The target is a tRNA-binding region from Alphaproteobacteria, possibly one domain of a larger protein.

Target sequence: MSEAATISWADFEKVDIRSGTIVEAVPFPEARKPAYKLKIDFGEKIGIKKSSAQITRHYTPEQLIGKQVMAVVNFPPRQIGPFMSEVLTLGMPDEDGEVVLAAIDKPVPNGGKLF

Starting nanobody sequence: QVQLQESGGGLVQAGGSLRLSCAASGTDLSLLKTGWYRQAPGKERELVAGIKSSGRTDYADSVKGRFTISRDNAKNTVYLQMNSLKPEDTAVYYCAVKGFDYETMDANKYYWGQGTQVTVSS

This is the structural model for those sequences.
Amino acid sequence: MSEAATISWADFEKVDIRSGTIVEAVPFPEARKPAYKLKIDFGEKIGIKKSSAQITRHYTPEQLIGKQVMAVVNFPPRQIGPFMSEVLTLGMPDEDGEVVLAAIDKPVPNGGKLF
Amino acid sequence: QVQLQESGGGLVQAGGSLRLSCAASGTDLSLLKTGWYRQAPGKERELVAGIKSSGRTDYADSVKGRFTISRDNAKNTVYLQMNSLKPEDTAVYYCAVKGFDYETMDANKYYWGQGTQVTVSS
């Protein structure tokens, strides 16, 4: 595959990615695939947002509480059964295709903008 | 769009060999987990062999020592070399990759090929 098309700074800025702290993680039994329902604190301006994430292979709810993650905050919300998912918690696959979270290496304020 | 195309199936006598190919477009197989699955009539689809993005492989007990999965990154193709074939290996063989579906935001989405028939006669 040859090199993909390039983007502009304006293109990059369209995707609003913020740091947040997971404050709640519970099982999502209504989801068709294993997932957690998360509440993530993005600071005073953005607030606490809900996210559904398919991260049950590598993480327990206890491991998730207090963890700082990255999320896209400017997608339209998605209804998943009774749950409204408001942000996309970011991750990438490990060698088995199981999701590993994109996490914050050192503490940052909630709501920090990824540049 | 992710597309997978299997080839190499056919009719073979017991003890024979076949090599299946799974050519991919719209994705880079070196970054994903790819597997060969099979489904015999009246049975559930089962994993036969897998190759991880790292290149590590695993196999169902029923095919260990007889089947070998491999990947050619330059051709973006995964192979299943099937030796010492038995009538019990008769099935439709599918390749699948585990990827991300951007339309549904599903991180555990499997993309499947159309399947290729393998028939092992006794």
């Amino acid at each position: 595959m040859s090199e993909a098309a390039t983007i502009s700074w304006a293109d990059f800025e369209k995707v609003d990615i913020r740091s947040g702290t997971i404050v709640e993680a519970v099982p999502f039994p209504e989801a068709r695939k294993p997932a957690y329902k998360l509440k993530i604190d993005f600071g005073e301006k953005i607030g606490i947002k809900k996210s559904s994430a398919q991260i049950t292979r590598h993480y327990t709810p206890e491991q998730l509480i207090g963890k700082q993650v990255m999320a896209v905050v400017n997608f339209p919300p998605r209804q998943i059964g009774p749950f409204m998912s408001e942000v996309l918690t970011l991750g990438m696959p490990d060698e088995d295709g199981e999701v590993v979270l994109a996490a914050i290496d050192k503490p940052v304020p909630n709501g920090g903008k990824l540049f | 769009q992710v597309q997978l195309q299997e080839s190499g199936g056919g009719l073979v006598q017991a003890g024979g060999s076949l090599r299946l190919s799974c050519a991919a477009s719209g994705t880079d197989l070196s970054l994903l987990k790819t597997g060969w699955y099979r489904q015999a009539p009246g049975k559930e689809r089962e994993l036969v062999a897998g190759i991880k993005s790292s290149g590590r492989t695993d196999y169902a007990d029923s095919v260990k020592g007889r089947f070998t999965i491999s990947r050619d990154n330059a051709k973006n193709t995964v192979y299943l070399q099937m030796n010492s074939l038995k009538p019990e290996d008769t099935a439709v063989y599918y390749c699948a990759v585990k990827g991300f579906d951007y339309e549904t935001m599903d991180a555990n989405k499997y993309y499947w090929g159309q399947g290729t028939q393998v028939t092992v006669s006794s």

The site combines strands, carrying target Arg78, Gly97 and Glu98, with loops, carrying Lys33, Gln54, Phe75, Leu88, Glu95 and Asp96. Numbering is sequential along each chain and follows no antibody scheme. All structures and binding effects here are computed, and none is measured. Each step mutates the best design so far, called the template.

## Step 1: CDR2

What do S53T, S54D and R56Y do together? Predicted affinity is lower. In the template all three positions engage target Glu95, through Ser53's backbone, a Ser54 hydrogen bond and an Arg56 salt bridge. The variant cannot be placed reliably, but exchanging a positive charge for a negative one near a glutamate is plausibly unfavorable.

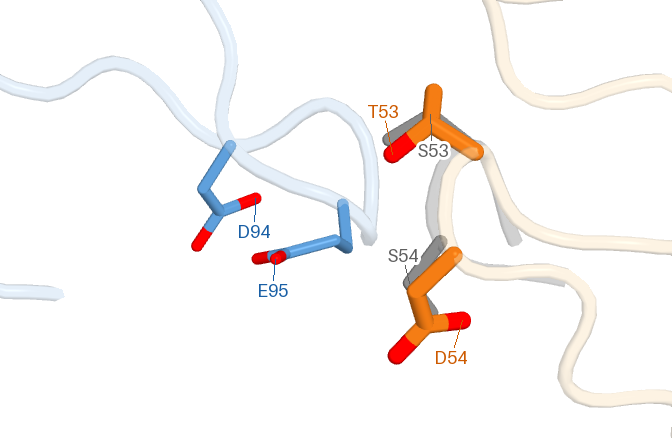
S54D and S53T near target Asp94 and Glu95, with old side chains gray, new ones orange and target residues blue. Dashes in these pictures mark polar contacts in a single prediction; the text goes by what most predictions agree on, which may be fewer bonds.

## Step 2: CDR1 and CDR3

How does K33Y with D106Q fare? It comes out behind in the prediction. The binder's Lys33 rests on target Asp96, while its Asp106 forms a salt bridge with the target's own Lys33 and a hydrogen bond with Gln54. No dependable pose emerges, though losing two complementary charges may be the cause.

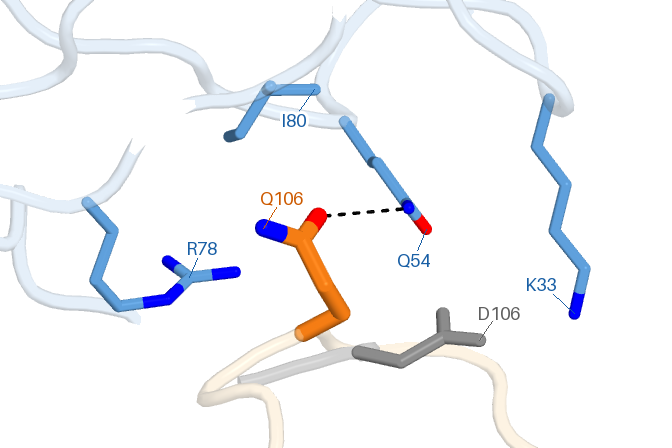
D106Q with target Lys33, Gln54, Arg78 and Ile80.

## Step 3: CDR2 and CDR3

What follows from S54H and M105L? The pair is expected to reduce affinity. Binder Met105 lies against target Phe75, Arg78 and Leu88, and Ser54 bonds to target Glu95. Branched leucine or bulky histidine might fit poorly, but the new geometry is too uncertain to say.

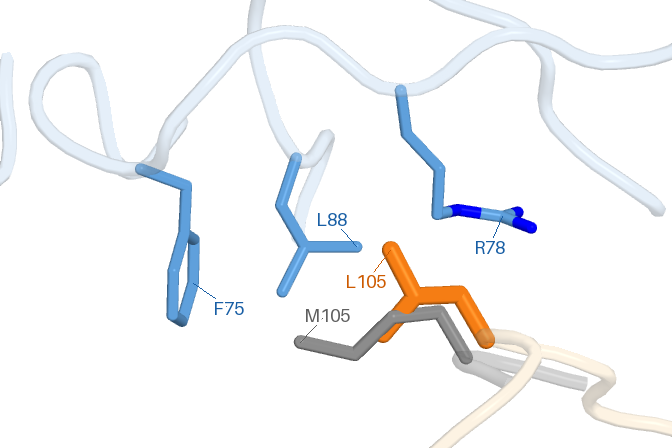
M105L with target Phe75, Arg78 and Leu88.

## Step 4: Positions 53, 107 and 108

What is the effect of S53N, A107L and N108S? They are predicted to impair binding. Binder Ser53 bonds through its backbone to target Glu95, and Ala107 and Asn108 do so to Gln54, which the Asn108 side chain also grips. The variant's placement is unresolved; leucine may crowd this close approach, and serine may lack reach.

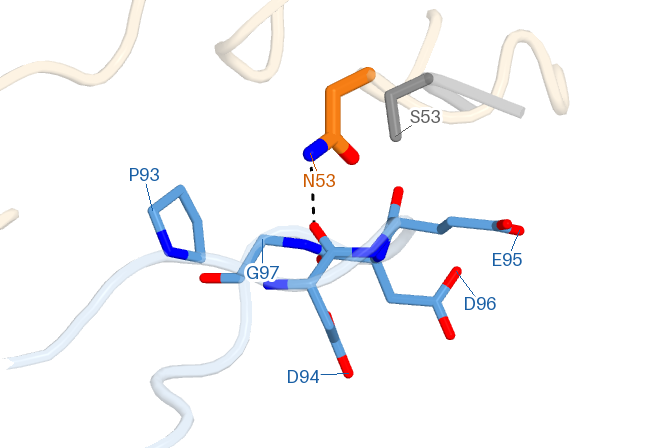
S53N beside the target stretch from Pro93 to Gly97.

## Step 5: CDR3

Where do Y102F, M105E and A107S leave the design? Predicted affinity is higher, and this becomes the template. Ser107 keeps alanine's backbone bond to target Gln54 and adds one from its hydroxyl. Glu105 gives up methionine's contact with target Phe75 but stays against Leu88 and Arg78, whose charge it complements. Phe102 grazes target Leu88, where tyrosine had no lasting contact.

Nearby, the backbone bond to target Arg78 passes from binder Thr104 to Glu103, and the Asn108 side chain releases target Gln54. The added hydroxyl and acid may both help, but their effects cannot be separated.

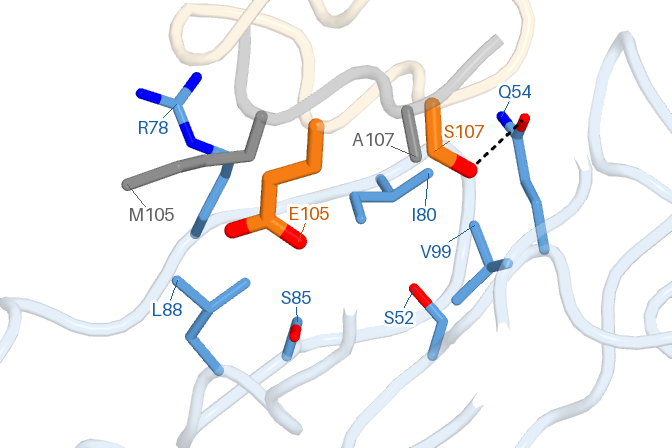
M105E and A107S with target Ser52, Gln54, Arg78, Ile80, Ser85 and Leu88.

## Step 6: Positions 105, 107 and 108

How do E105G, S107V and N108D compare? The variant is inferior by the score, and its pose is uncertain. Glycine removes the side chain lying on target Arg78 and Leu88, and valine lacks the hydroxyl that bonds to target Gln54. Aspartate adds charge where the backbone meets target Lys33 and Gln54. Any of these could contribute.

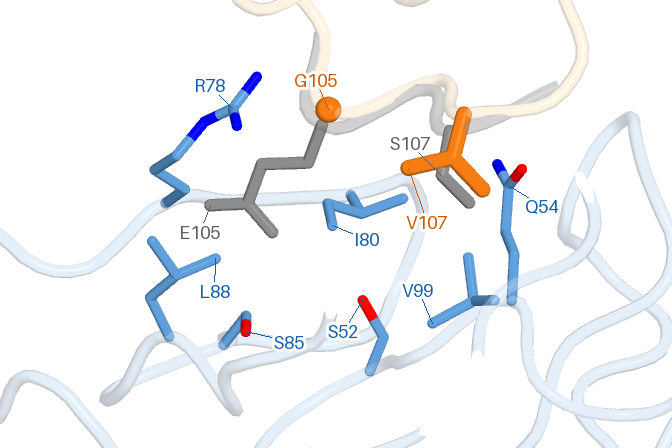
E105G and S107V with target Gln54, Arg78 and Leu88.

## Step 7: Two CDR3 lysines

What happens with K98Q and K109Y? Predicted affinity is lower. Binder Lys98 touches target Gly97 and pairs with Glu98, whereas Lys109 only brushes target Lys33. Without a reliable model of the variant, the missing salt bridge is just a reasonable guess at the cause.

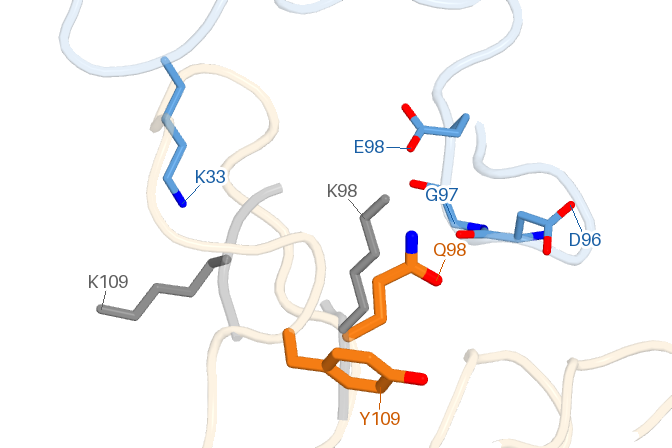
K98Q and K109Y laid onto the template's pose, with target Lys33, Asp96, Gly97 and Glu98.

## Step 8: Positions 28, 33 and 108

What do D28I, K33I and N108Q bring? They are expected to enhance affinity greatly, and all three enter the template. Binder Ile33 trades lysine's salt bridge with target Asp96 for packing against both Glu95 and Asp96. Gln108, longer than asparagine, reaches target Gly97 and Glu98 with hydrogen bonds, keeping the backbone bond to Lys33 but losing that to Gln54. Position 28 has no stable contact before or after.

Elsewhere, binder Phe102 gains contact with target Arg78, and Glu105 bonds to target Ser52, while binder Lys52, Ser53 and Lys98 each shed a contact. The benefit may reflect a resettling of the whole interface.

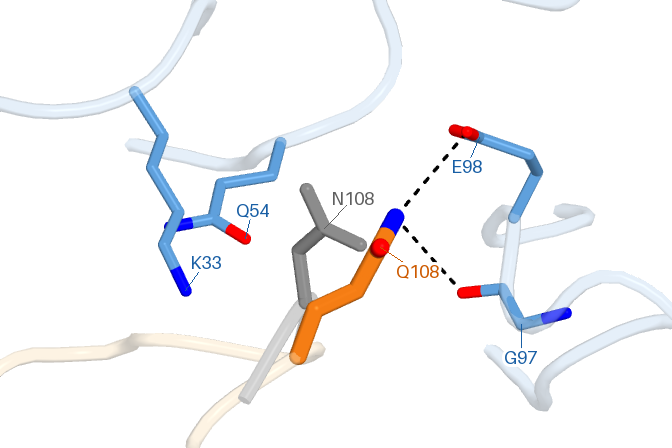
N108Q with target Lys33, Gln54, Gly97 and Glu98.

## Step 9: Positions 54, 102 and 106

How does the design respond to S54N, F102W and D106N? It comes out far behind in the prediction, with no trustworthy pose. Binder Phe102 now nestles against target Phe75, Arg78 and Leu88, where tryptophan may be too large. Asn106 cannot form a salt bridge with target Lys33, and Asn54 replaces a hydroxyl bonded to target Glu95.

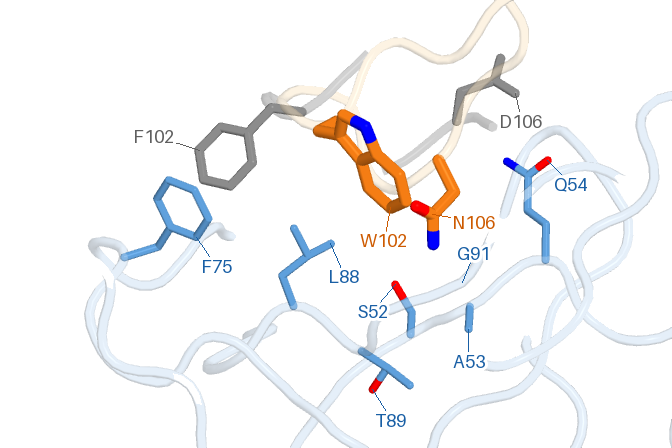
F102W and D106N with target Ser52, Gln54, Phe75 and Leu88.

## Step 10: Positions 102 and 105

What about F102I with E105T? Predicted affinity is much lower. Ile102 only skims target Phe75 and Leu88, suggesting that a flat ring fills this patch better. In the template, Glu105 bonds to target Ser52 and Ser85, pairs with Arg78 and leans on Ile80; short, neutral Thr105 packs only against Leu88. Binder Gln108 also loses its bond to target Glu98, and new bonds from binder Lys98 and Glu103 apparently fail to compensate.

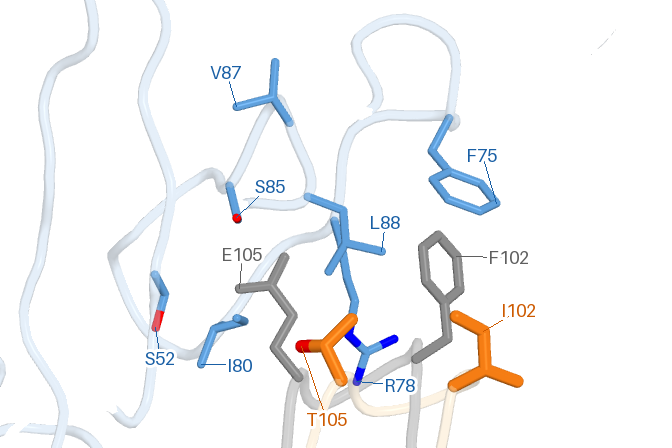
E105T and F102I with target Ser52, Phe75, Arg78, Ile80, Ser85 and Leu88.

## Step 11: Positions 104 and 105

What comes of T104V and E105S? The pair is predicted to impair binding severely. Binder Thr104 hardly meets target Ile80, so suspicion falls on Ser105, which lacks glutamate's reach and its charge for target Arg78. The variant's position is too uncertain to confirm this.

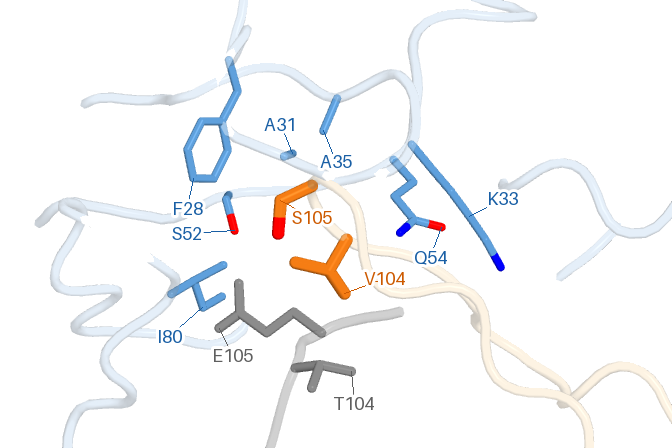
E105S and T104V laid onto the template's pose, with target Lys33, Ser52, Gln54 and Ile80.

## Step 12: Positions 54, 100 and 104

How do S54Y, F100R and T104V perform? The result is far inferior by the score, and no clear pose is found. Binder Phe100 and Thr104 lie at the fringe, by target Leu88 and Ile80. Tyrosine may be too bulky for serine's place against target Glu95, though Arg100 could also disturb the binder's loop.

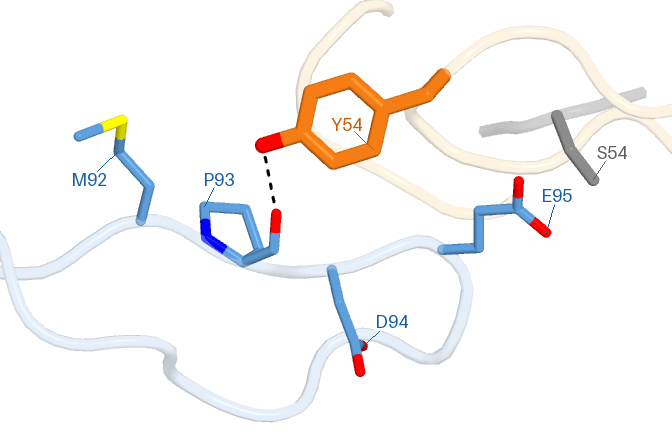
S54Y beside target Met92, Pro93, Asp94 and Glu95.

## Step 13: All three CDRs

What do I28L, S53D and F100H change? They are expected to reduce affinity sharply. None of the replaced residues makes more than a glancing contact, and the variant has no settled placement, so contacts explain little. Binder Asp53 might be repelled by neighboring target Asp94 and Glu95.

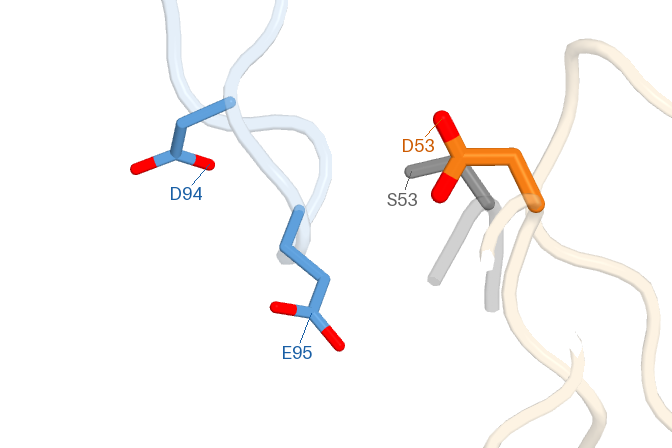
S53D beside target Asp94 and Glu95.

## Step 14: Positions 54 and 109

Where does S54T with K109H land? It comes out ahead in the prediction and is the new template. Thr54 preserves serine's hydrogen bond and packing with target Glu95, and His109, like lysine, just brushes target Lys33. Binder Gln108 shifts, gaining packing on target Lys33 and a backbone bond to Gln54, while losing its Gly97 packing and Glu98 bond. Removing a positive charge near target Lys33 may help, but the mutated residues' contacts do not account for the gain.

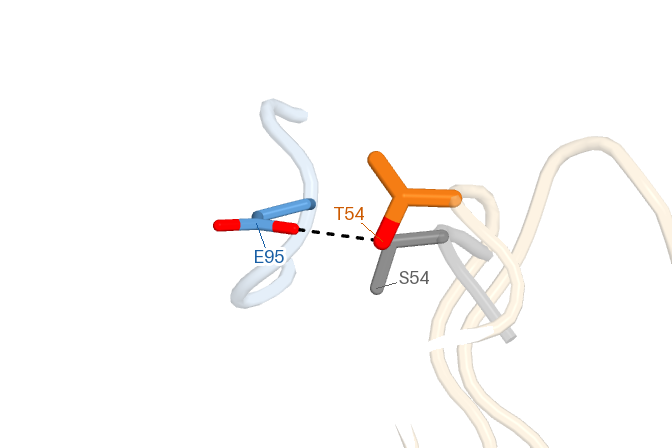
S54T beside target Glu95.

## Step 15: Positions 33, 52 and 105

What results from I33V, K52R and E105R? Predicted affinity is far lower. Binder Arg52 retains lysine's contacts with target Glu95 and Asp96, while the smaller Val33 keeps Asp96 but loses Glu95. Arg105 forfeits the bonds to target Ser52 and Ser85 and brings its positive charge close to Arg78, probably the main cost. Binder Phe102 also leaves target Phe75 and Arg78, although Lys98 regains its salt bridge with target Glu98.

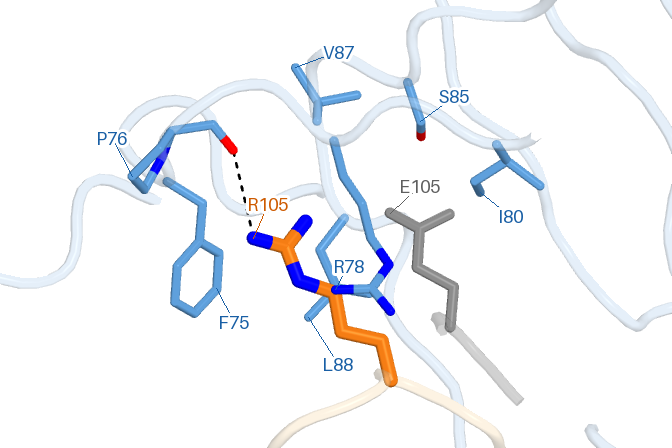
E105R with target Phe75, Arg78, Ile80, Ser85 and Leu88.

## Step 16: Positions 33, 105 and 106

How do I33W, E105Q and D106Y turn out? Together they are predicted to impair binding greatly, and the model cannot fix a pose. Both acids that pair with target Arg78 and Lys33 become neutral. Tryptophan may also overfill isoleucine's space against target Glu95 and Asp96.

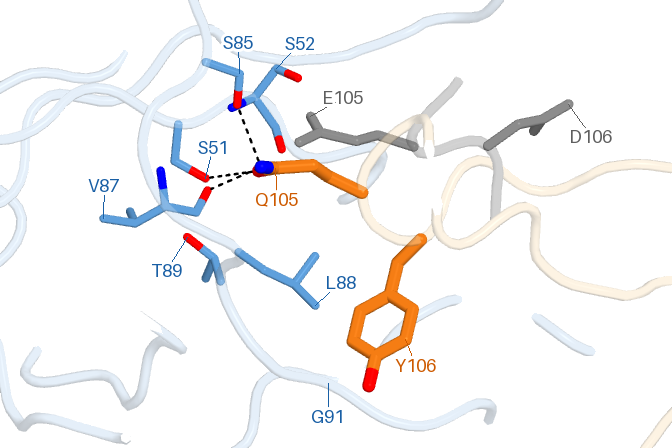
E105Q and D106Y with target Ser52, Ser85, Val87 and Leu88.

## Step 17: Positions 53, 105 and 106

What is the outcome of S53R, E105W and D106R? The design falls far behind in the prediction. Its placement is doubtful, but arginine replaces the partner of target Lys33 with a like charge, and tryptophan cannot reproduce glutamate's bonds to target Ser52, Ser85 and Arg78. Binder Ser53 had only slight contact with target Glu95 to lose.

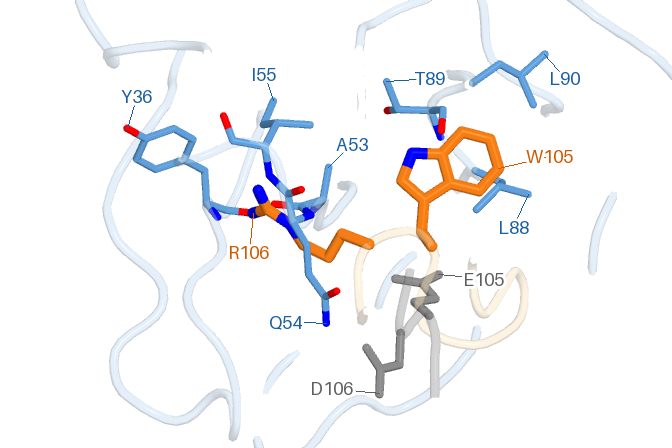
E105W and D106R laid onto the template's pose, with target Tyr36, Gln54 and Leu88.

## Step 18: Positions 105, 108 and 109

What do E105G, Q108N and H109T yield? Predicted affinity is much lower, with no credible pose. Glycine removes all of Glu105's side-chain contacts, and Asn108 may be too short for glutamine's bond to the target Gly97 backbone. Binder His109 scarcely touches target Lys33, so its replacement is harder to judge.

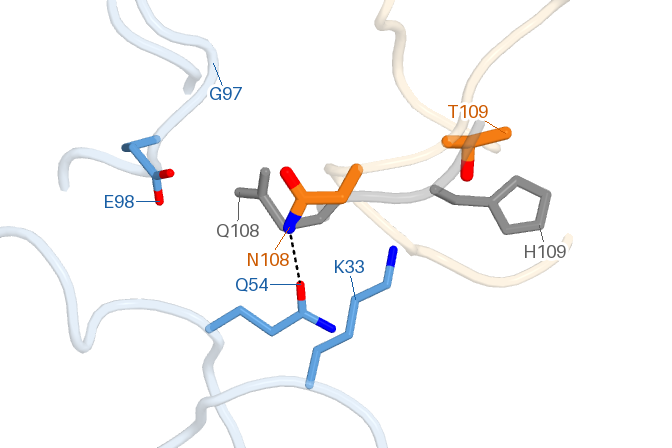
Q108N and H109T with target Lys33, Gln54, Gly97 and Glu98.

## What the target wants

The best design is the template from step 14, which carries D28I, K33I, S54T, Y102F, M105E, A107S, N108Q and K109H. Its modelled interface is confident, and its predicted affinity is far higher than at the start.

Final nanobody sequence: QVQLQESGGGLVQAGGSLRLSCAASGTILSLLITGWYRQAPGKERELVAGIKSTGRTDYADSVKGRFTISRDNAKNTVYLQMNSLKPEDTAVYYCAVKGFDFETEDSQHYYWGQGTQVTVSS

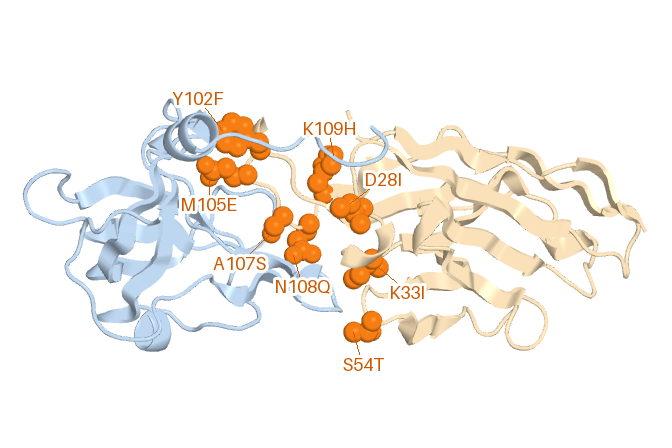
The final complex, with the target pale blue, the binder pale orange and side chains that differ from the start as orange spheres.

Because mutations always came in groups, each preference is an inference. In CDR3, the predictions favor two acids: Glu105 for target Arg78, Ser52 and Ser85, and Asp106 for target Lys33 and Gln54. They also favor phenylalanine at binder position 102 against target Phe75, Arg78 and Leu88, a small hydroxyl at 107 for target Gln54, and glutamine at 108 to reach the target Gly97 backbone.

Around target Glu95 and Asp96, the favored binder has isoleucine at 33, a small hydroxyl side chain at 54, preferably threonine, and the basic Lys52, Arg56 and Lys98. The predictions argue against neutralizing or reversing the charges at binder positions 105 and 106, adding acids at 53 or 54, placing large rings at 33 or 54, and putting branched hydrophobic side chains at 107.